User: The target is a bacterial DUF4411 domain-containing protein, and the binder is an antibody Fv.

Target sequence: MSYIFDTSAFSQLFRNYYRGRFPTLWGQFDSLVQAGSITATREVAREIEDGPVATLRDWAKGQKPLFPSPAAEEGAFVSKIFAVRHFQQVIEQKKLLKGGKNADPFVIARAAVLEATVVTIEGKPKNGAKIPNICEHFKIDCVSLEGFMEREDWSF

Starting Fv: VH: QVQLVQSGAEVKKPGSSVKVSCKASGGTSSSLGTNWVRQAPGQGLEWMGGINPKIDTINYAQKFQGRVTITADKSTSTAYMELSSLRSEDTAVYYCARRDGALPHYSYAMPVWGQGTTVTVSS VL: QSVLTQPPSASGTPGQRVTISCSGSSSNIGENDVNWYQQLPGTAPKLLIYDDSYRPSGVPDRFSGSKSGTSASLAISGLQSEDEADYYCAAEDSSLNAWVFGGGIKLTVL

The predicted pose of the binder on its target:
């Protein structure tokens, strides 16, 4: 099972679970990262770098293989996302609010190309254009952080 | 293990078209995309475009836009590249290549290549 | 007139270490991963290094890749006669939205 984490899923994980207090959780997480079962995108790394979670920023610097550059095929899928005007408008608005950065279309595109599952804490508003809405439109598997933990049979 | 087998060599006249096939066999790969790369005699590698039929995406290199058509038949696991309005400078070996899910990192590198199809364009 | 620039040839003797260079720009090597392909005469390219520095299964550890800025290098230690081949660097280019290759470098083992 392969997972593409967005910035929100990483931030929630690192903010809510101290490494020193949750050794089993972090042992399992680190194993999935080393096995290549968890990946993300360069754009997520850029958002993490500008983000408020210091432990996540420090950890991400040592994880270059986790945050690959986008492929041409991913760029083609980003264009498919932007062809839906409602999605394009919301993505551009979110980008403006986040200082010119928005990893969402790249997270979704990488999951589409790799047939992987998106992991996000974003909600799914009715008629919305958040990650779960876009994934539903393109039939891309998408779970919450709790859903990811359930699929990996994590219990602590 | 995935293998890519291409159609045989072709000799074409200027102005005609050629259609090269690339059939995937073996392995357990879920439908990863197929890329087309050509190599003129004594020259380097040149990407022409690629297709991923599972997610319905097609990319063309700008140089070939309007002359190349890339298609796929999922039922036969075969990709096709058709190049029209052939010129002598289109004489080349044409390769199909694809990523392999067996690489230990999520990568768009192309470890699996067909044997190549020689297309000669001459009068 | 490849997008990525490689010298046309290099040479070495058995046992020697050689370094093969590849020069690009901020839109390709500067922000995207570099792959290396080996091509023996009359054969398809073989993936040698992917994503700057990783080796596929079956590639000896005497092959290593690295990247700095807009340049990449392939190093071959313990050079062997079977290493005589053409070597291509490759990267995606974000401005062209395409794969781009170096012109290839012919390595001769003397």
């Amino acid at each position: 099972m392969s997972y593409i984490f967005d910035t929100s899923a990483f931030s929630q994980l690192f903010r809510n679970y101290y490494r020193g207090r949750f050794p089993t959780l972090w042992g399992q997480f680190d194993s999935l990262v080393q096995a290549g079962s968890i990946t993300a995108t360069r754009e997520v790394a850029r958002e993490i770098e500008d983000g408020p979670v210091a432990t996540l920023r420090d950890w991400a610097k040592g994880q270059k293989p986790l945050f690959p550059s986008p492929a041409a095929e991913e760029g083609a899928f980003v264009s498919k996302i932007f062809a839906v005007r409602h999605f394009q408008q919301v993505i551009e608005q979110k980008k403006l609010l986040k200082g010119g950065k928005n990893a969402d279309p790249f997270v979704i595109a990488r999951a589409a190309v790799l047939e992987a599952t998106v992991v996000t804490i974003e909600g799914k508003p009715k008629n919305g254009a958040k990650i779960p809405n876009i994934c539903e439109h393109f039939k891309i598997d998408c779970v919450s952080l709790e859903g990811f933990m359930e699929r990996e049979d994590w219990s602590f | 293990q995935v293998q890519l087998v291409q159609s045989g060599a072709e000799v074409k006249k200027p102005g005609s078209s050629v259609k090269v096939s690339c059939k995937a066999s073996g392995g357990t790969s879920s439908s990863l995309g197929t890329n087309w790369v050509r190599q003129a005699p004594g020259q380097g590698l040149e990407w022409m475009g690629g297709i991923n039929p599972k997610i319905d995406t097609i990319n063309y290199a700008q140089k070939f836009q309007g002359r190349v058509t890339i298609t796929a038949d999922k039922s036969t696991s075969t990709a096709y590249m058709e190049l029209s309005s052939l010129r002598s400078e289109d004489t080349a070996v044409y390769y199909c290549a694809r990523r392999d899910g067996a690489l230990p990192h999520y990568s768009y590198a192309m470890p699996v290549w067909g044997q190549g199809t020689t297309v000669t364009v001459s009068s | 007139q490849s997008v990525l620039t490689q010298p046309p040839s290099a040479s070495g003797t058995p046992g020697q270490r050689v370094t093969i260079s590849c020069s690009g720009s901020s839109s390709n090597i500067g922000e995207n991963d570099v792959n290396w392909y080996q091509q023996l005469p009359g054969t398809a390219p073989k993936l040698l290094i992917y994503d700057d520095s990783y080796r596929p299964s079956g590639v000896p550890d005497r092959f290593s890749g690295s990247k700095s800025g807009t340049s990449a290098s392939l190093a071959i230690s313990g050079l062997q006669s079977e290493d005589e081949a053409d070597y291509y660097c490759a990267a995606e280019d974000s401005s062209l939205n395409a794969w781009v290759f170096g012109g290839g470098i012919k390595l001769t083992v003397l």

Where does the antibody sit?

Advisor: It sits on a mostly helical surface, where nonpolar A71, A76, F77, A112, V113 and L114 lie among acidic E73, E74 and E115. All structures and binding effects here are computed estimates that only experiments could confirm. Antibody residues carry H: or L: for the heavy or light chain, target residues have no prefix, and numbering is sequential along each chain.

User: Should I expect G to Y at position H:33, with Y to V at position H:108, to boost binding?

Advisor: No, expect a steep decline. In the starting design, H:Y108 of CDR-H3 rests against A71 and V113 and hydrogen bonds to E74 and R110, while H:G33 of CDR-H1 grazes E73. The variant has no reliable pose. Valine lacks the ring and hydroxyl, and tyrosine may crowd the space beside E73, so either could be responsible. The starting design remains the parent, on which new variants are built.

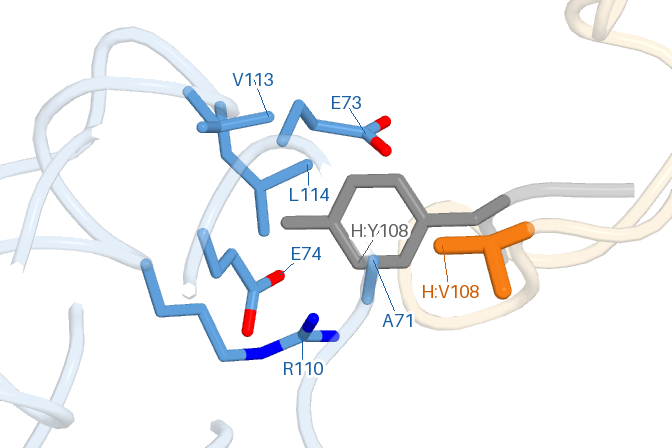
Y to V at position H:108, with the old side chain gray, the new one orange, and target residues including A71, E74, R110 and V113 blue. Only one of the repeated predictions is pictured each time, with dashes for its possible hydrogen bonds; the discussion ignores those that don't recur across predictions.

User: Estimate whether H to G at position H:105, with E to D at position L:92, improves, impairs or maintains binding.

Advisor: It likely impairs binding severely, so the parent stays. L:E92 in CDR-L3 lies against A71 and A72 and hydrogen bonds to the A72 backbone, whereas H:H105 in CDR-H3 has no steady contact. The variant cannot be placed with confidence. Aspartate keeps the charge but may fall short of that backbone, and glycine may make CDR-H3 too flexible.

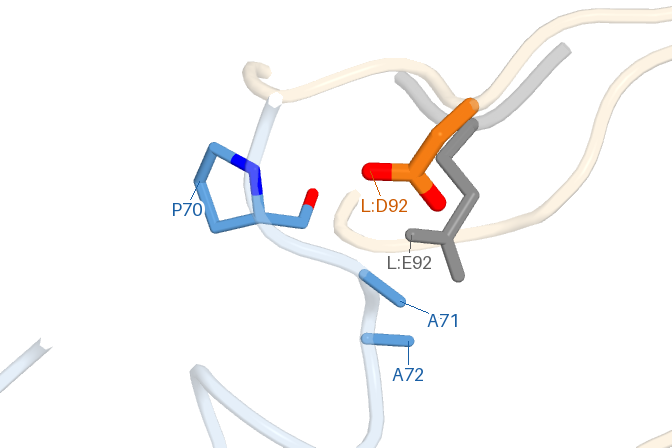
E to D at position L:92, beside target P70, A71 and A72.

User: How is the thermodynamic favourability of binding affected by N to S at position H:52 and E to L at position L:92?

Advisor: It is predicted to go down sharply, and neither replacement is kept. H:N52 in CDR-H2 hydrogen bonds to E73, which the shorter serine might not reach. Leucine's side chain cannot reproduce the hydrogen bond from L:E92 to A72. With no dependable structure for the variant, both explanations are inferences.

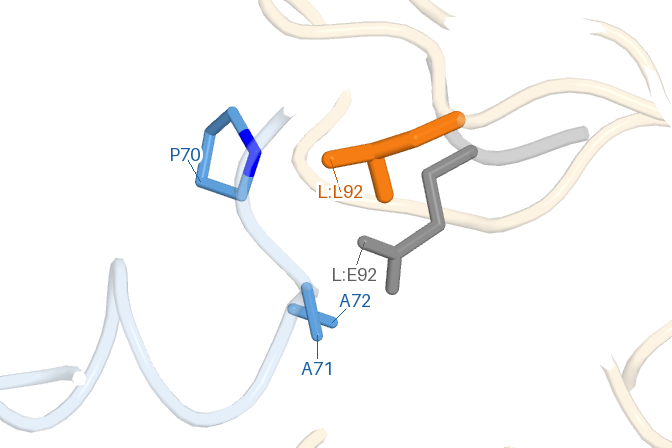
E to L at position L:92, beside target P70, A71 and A72.

User: Verdict on Y to L at position H:106 plus Y to R at position H:108?

Advisor: Strongly detrimental in the prediction, so both are dropped. In the parent, H:Y106 leans on L114, and H:Y108 combines nonpolar contact with hydrogen bonding. Without these rings, no convincing binding mode emerges. Arginine could in principle pair with E74, but it would also bring positive charge near R110.

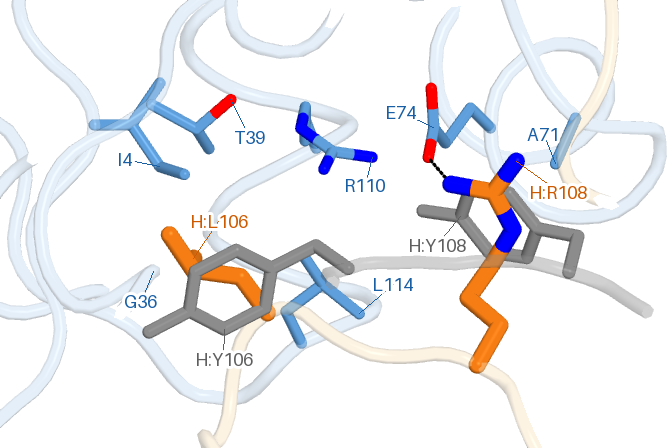
Y to R at position H:108 and Y to L at position H:106, with target T39, E74, R110 and L114.

User: With T to I at position H:57, would the antibody lose grip on the target?

Advisor: No, its predicted grip tightens. Threonine at this CDR-H2 position touches A76 and F77. Isoleucine keeps both and also reaches E73 and K80. It is branched like threonine but larger and nonpolar, which probably suits the F77 ring and the carbon stems of the charged neighbours. This variant becomes the parent.

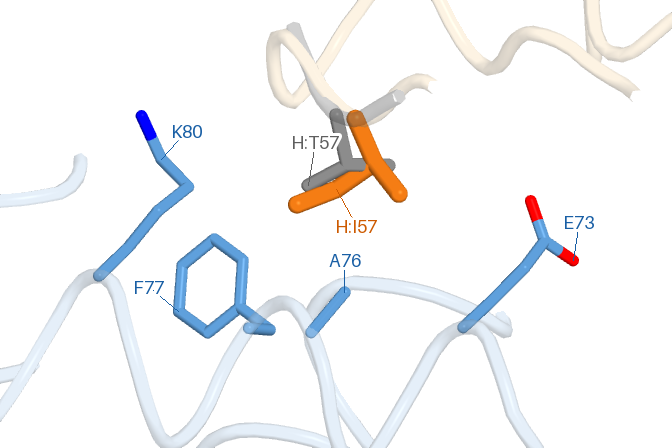
T to I at position H:57, among target E73, A76, F77 and K80.

User: Should I expect a boost from S to R at position H:30 with R to D at position H:99?

Advisor: No, expect a large decline. H:S30 has no lasting contact, but H:R99 in CDR-H3 forms a salt bridge with E73 and a hydrogen bond to the V113 backbone. The variant's placement is uncertain. Repulsion between aspartate and E73 is a plausible cause, though the two replacements are not separated. The parent is unchanged.

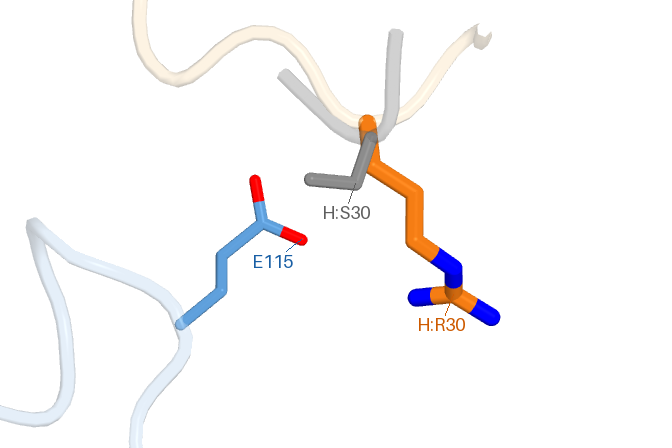
S to R at position H:30 near target E115, with the variant laid onto the parent's pose.

User: Estimate the effect of D to E at position H:56 with N to R at position H:59.

Advisor: It likely maintains binding. Either acid at H:56 only brushes K80. H:N59 skims A72, E73 and A76, while arginine settles against A72. These CDR-H2 positions seem peripheral enough to tolerate longer side chains without profiting from them, and neither replacement is carried forward.

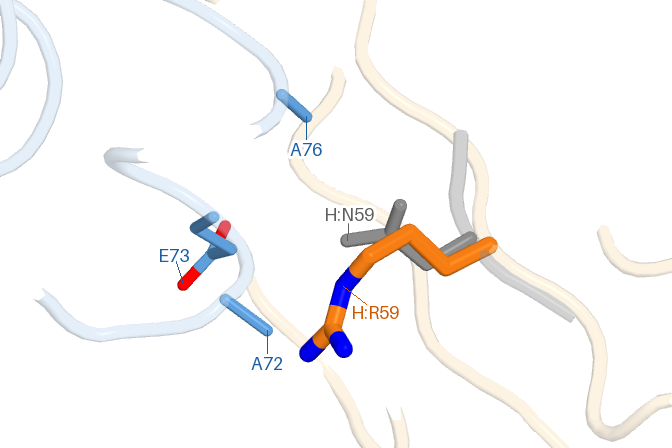
N to R at position H:59, near target A72, E73 and A76.

User: How does Y to V at position H:108, on its own, affect the favourability of binding?

Advisor: Computed favourability drops a long way, so the tyrosine stays. In this parent it contacts A71, E74, V113 and L114 and hydrogen bonds to E74. With valine there is no trustworthy pose, and here that one replacement is enough. A short, branched side chain presumably cannot span the nonpolar patch, and it offers E74 no polar partner.

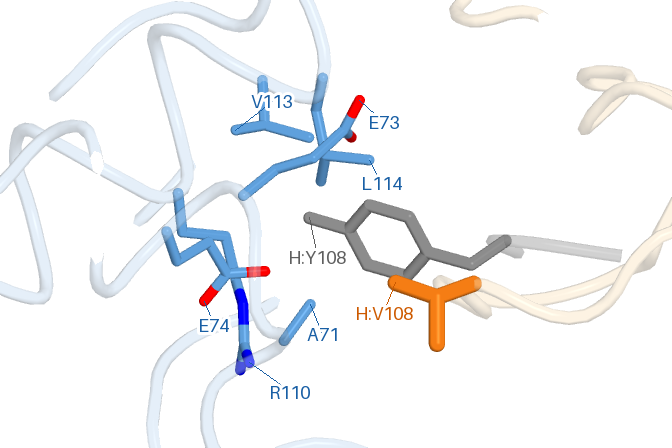
Y to V at position H:108, with target A71, E74, V113 and L114.

User: Verdict on H to L at position H:105?

Advisor: Predicted neutral. Histidine lies against S2 in this parent, and leucine touches both S2 and L114. Elsewhere, H:N59 gains a hydrogen bond to the A72 backbone, while H:Y106 loses contact with T39. The gains and loss may offset each other, and the parent is retained.

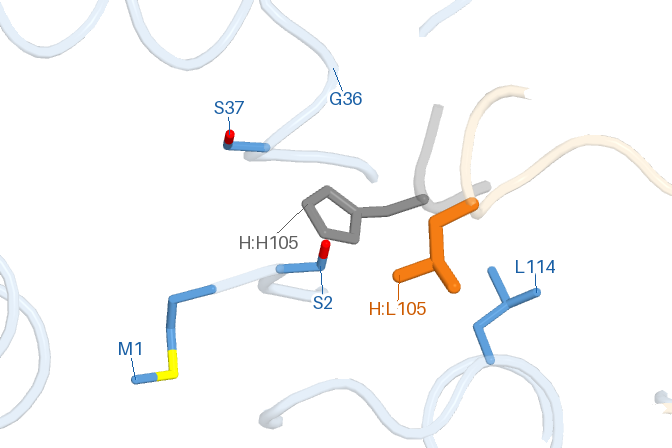
H to L at position H:105, near target S2, G36 and L114.

User: Would S to L at position H:31, with I to F at position H:55, loosen the grip?

Advisor: Yes, the modelled grip loosens, and the pair is set aside. H:I55 in CDR-H2 nestles against F77, A112 and V113. Phenylalanine keeps F77 and A112 and adds a hydrogen bond from its backbone to K80, but loses V113. Leucine gives up the faint contact of H:S31 with E115, and H:K54 no longer packs against E115. Those losses may outweigh the new bond, but neither replacement can be blamed alone.

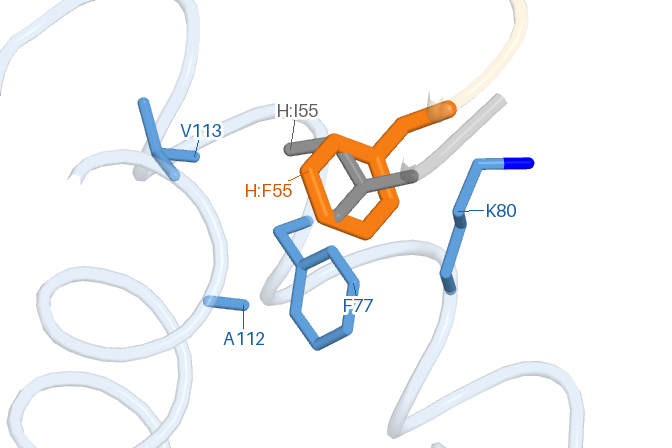
I to F at position H:55, among target F77, K80, A112 and V113.

User: Should I expect N to S at position H:52, with I to L at position H:57, to boost binding?

Advisor: No, expect a major decline, which leaves the parent in place. H:N52 hydrogen bonds to E73, and H:I57 fits against E73, A76, F77 and K80. The variant has no well-defined pose. Serine may be too short, or leucine's different branching may fit the helix poorly. Both variants with serine here fare badly, but each carries a second replacement.

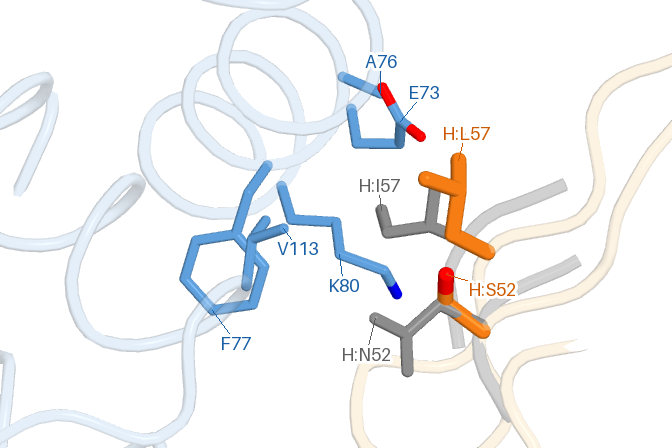
I to L at position H:57 and N to S at position H:52, with target E73, A76, F77 and K80.

User: Estimate what Y to D at position H:106 and E to D at position L:92 do together.

Advisor: They likely impair binding greatly, and neither is adopted. In this parent, H:Y106 covers G36 and T39, while L:E92 touches A71 and bonds to the A72 backbone. The new contacts cannot be assigned reliably. Aspartate at H:106 trades a broad ring for a charge that may be costly to bury, and at L:92 it may again lack reach.

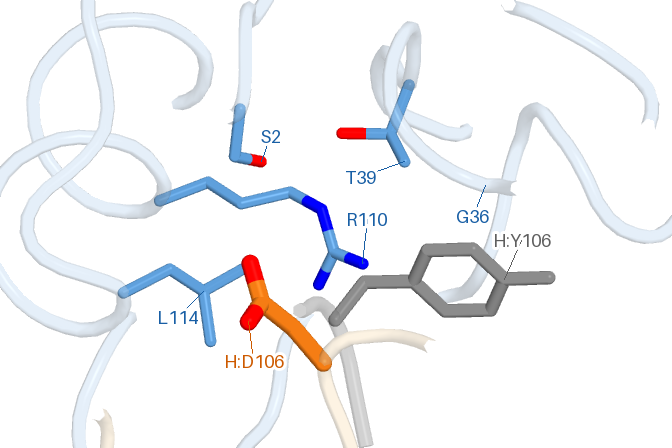
Y to D at position H:106 near target G36, T39 and L114, with the variant laid onto the parent's pose.

User: What happens to favourability with S to T at position H:31 and Y to N at position H:108?

Advisor: It is predicted to fall steeply, so the parent stands. H:S31 only grazes E115, whereas H:Y108 stretches from A71 and E74 to V113 and L114. No clear pose emerges for the variant. Asparagine can hydrogen bond but lacks tyrosine's length and flat surface, making it the likelier cause.

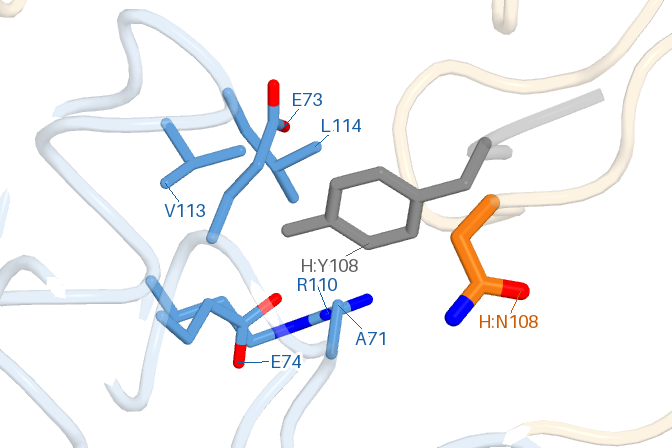
Y to N at position H:108, with target A71, E74, V113 and L114.

User: Verdict on N to H at position H:52 plus Y to L at position H:108?

Advisor: Expected to be highly detrimental, and both are discarded. The parent's residues hydrogen bond to E73 and E74 respectively, and the variant has no credible placement. Histidine may be too bulky for asparagine's spot, while leucine keeps nonpolar character but has no hydroxyl for E74.

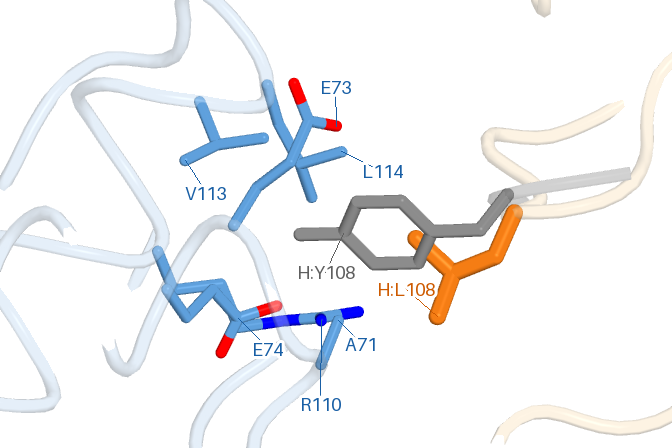
Y to L at position H:108 near target A71, E74 and V113, with the variant laid onto the parent's pose.

User: With I to W at position H:55 and H to P at position H:105, would the antibody lose grip?

Advisor: No, its grip is predicted to tighten. Tryptophan retains F77 and A112, gives up V113 and extends to F138 and I140. It hydrogen bonds to the A112 backbone, and its own backbone bonds to K80. Proline touches S2, as histidine does. The gain comes despite H:K54 losing its packing and salt bridge with E115, and L:E31 losing its salt bridge with R42.

Tryptophan's larger ring and NH group may supply what phenylalanine cannot, and proline may stiffen CDR-H3, but their shares are unresolved. Both go into the new parent.

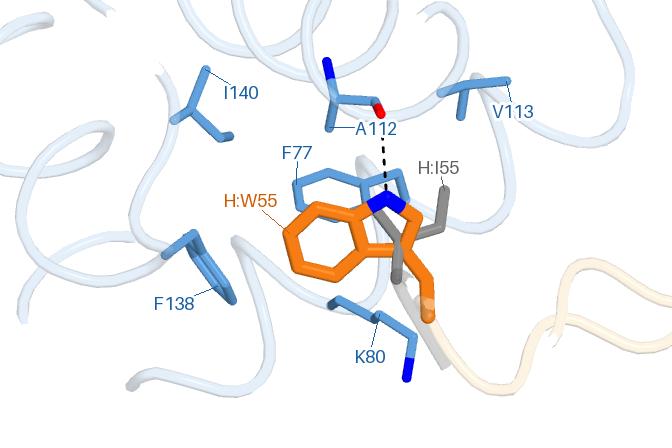
I to W at position H:55, among target F77, K80, A112, F138 and I140.

User: Should I expect a boost from P to A at position H:111 with N to S at position L:97?

Advisor: Yes, a boost is likely. Neither residue at H:111 in CDR-H3 holds a target contact, and serine at L:97 in CDR-L3 touches A72 more lightly than asparagine, so the local contacts do not explain it. The salt bridges from H:K54 to E115 and L:E31 to R42 return, perhaps through a shift in the loops. The parent now includes both replacements.

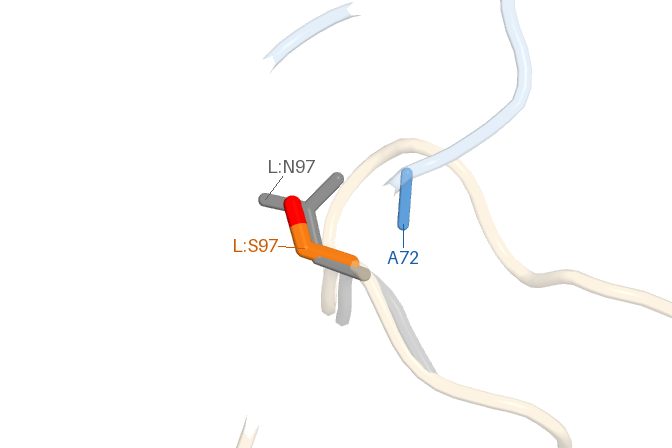
N to S at position L:97, beside target A72.

User: Estimate the effect of N to S at position H:59 with Y to G at position H:108.

Advisor: It likely impairs binding heavily, and the parent is kept. H:N59 only skims A72 and E73, but glycine removes the whole side chain that meets A71, E74, V113 and L114. The variant's pose is unresolved. Given the result for valine alone, losing the tyrosine is the probable cause.

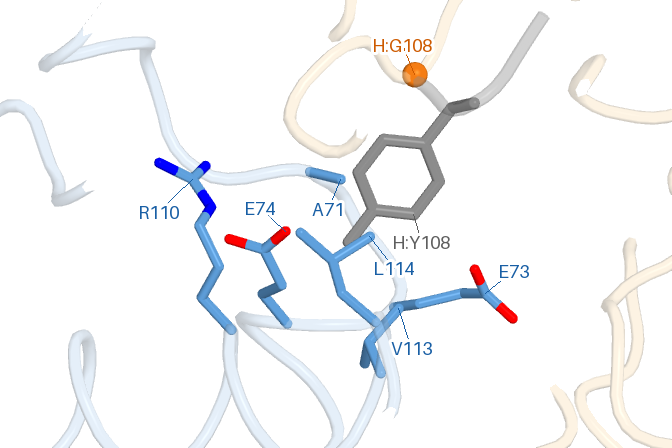
Y to G at position H:108, with target A71, E74, V113 and L114.

User: Which design is best overall?

Advisor: The current parent, carrying H:W55, H:I57, H:P105, H:A111 and L:S97. Its predicted binding is far better than the starting design's, and its interface is modelled with confidence.

Its sequence: VH: QVQLVQSGAEVKKPGSSVKVSCKASGGTSSSLGTNWVRQAPGQGLEWMGGINPKWDIINYAQKFQGRVTITADKSTSTAYMELSSLRSEDTAVYYCARRDGALPPYSYAMAVWGQGTTVTVSS VL: QSVLTQPPSASGTPGQRVTISCSGSSSNIGENDVNWYQQLPGTAPKLLIYDDSYRPSGVPDRFSGSKSGTSASLAISGLQSEDEADYYCAAEDSSLSAWVFGGGIKLTVL

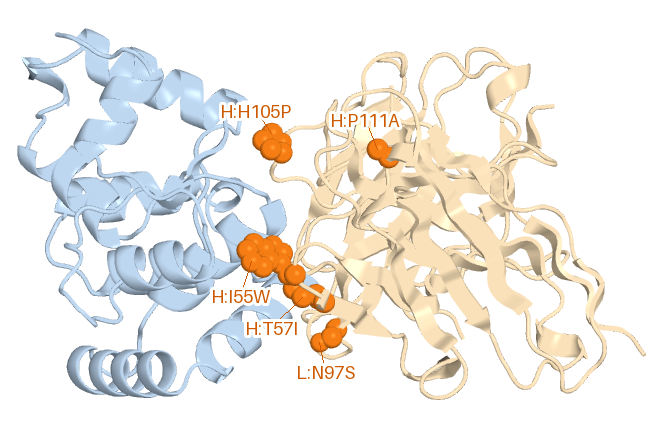
The whole final complex, with the target pale blue, the antibody pale orange and side chains that differ from the start as orange spheres.

User: What does this target want from a binder?

Advisor: The predictions favour nonpolar bulk around F77, flanked by hydrogen bonds to the target's acids. The clearest evidence, from single replacements, supports isoleucine at H:57 against A76 and F77, and tyrosine at H:108, whose ring and hydroxyl serve the nonpolar patch and E74 together. Tryptophan at H:55, reaching F138 and I140, is favoured in combination with H:P105, and H:A111 and L:S97 are favoured as a pair.

Paired replacements suggest keeping H:N52 and the positive H:R99 for E73, the aromatic H:Y106 over G36 and T39, and the full length of L:E92 for the A72 backbone. H:K54 and L:E31 add complementary charges for E115 and R42.

Above all, the predictions argue against replacing H:Y108. More tentatively, they disfavour shortening the hydrogen-bonding side chains or putting acids at H:99 and H:106. Extra bulk is not always rewarded, and seems most useful where it reaches more of the target's nonpolar surface.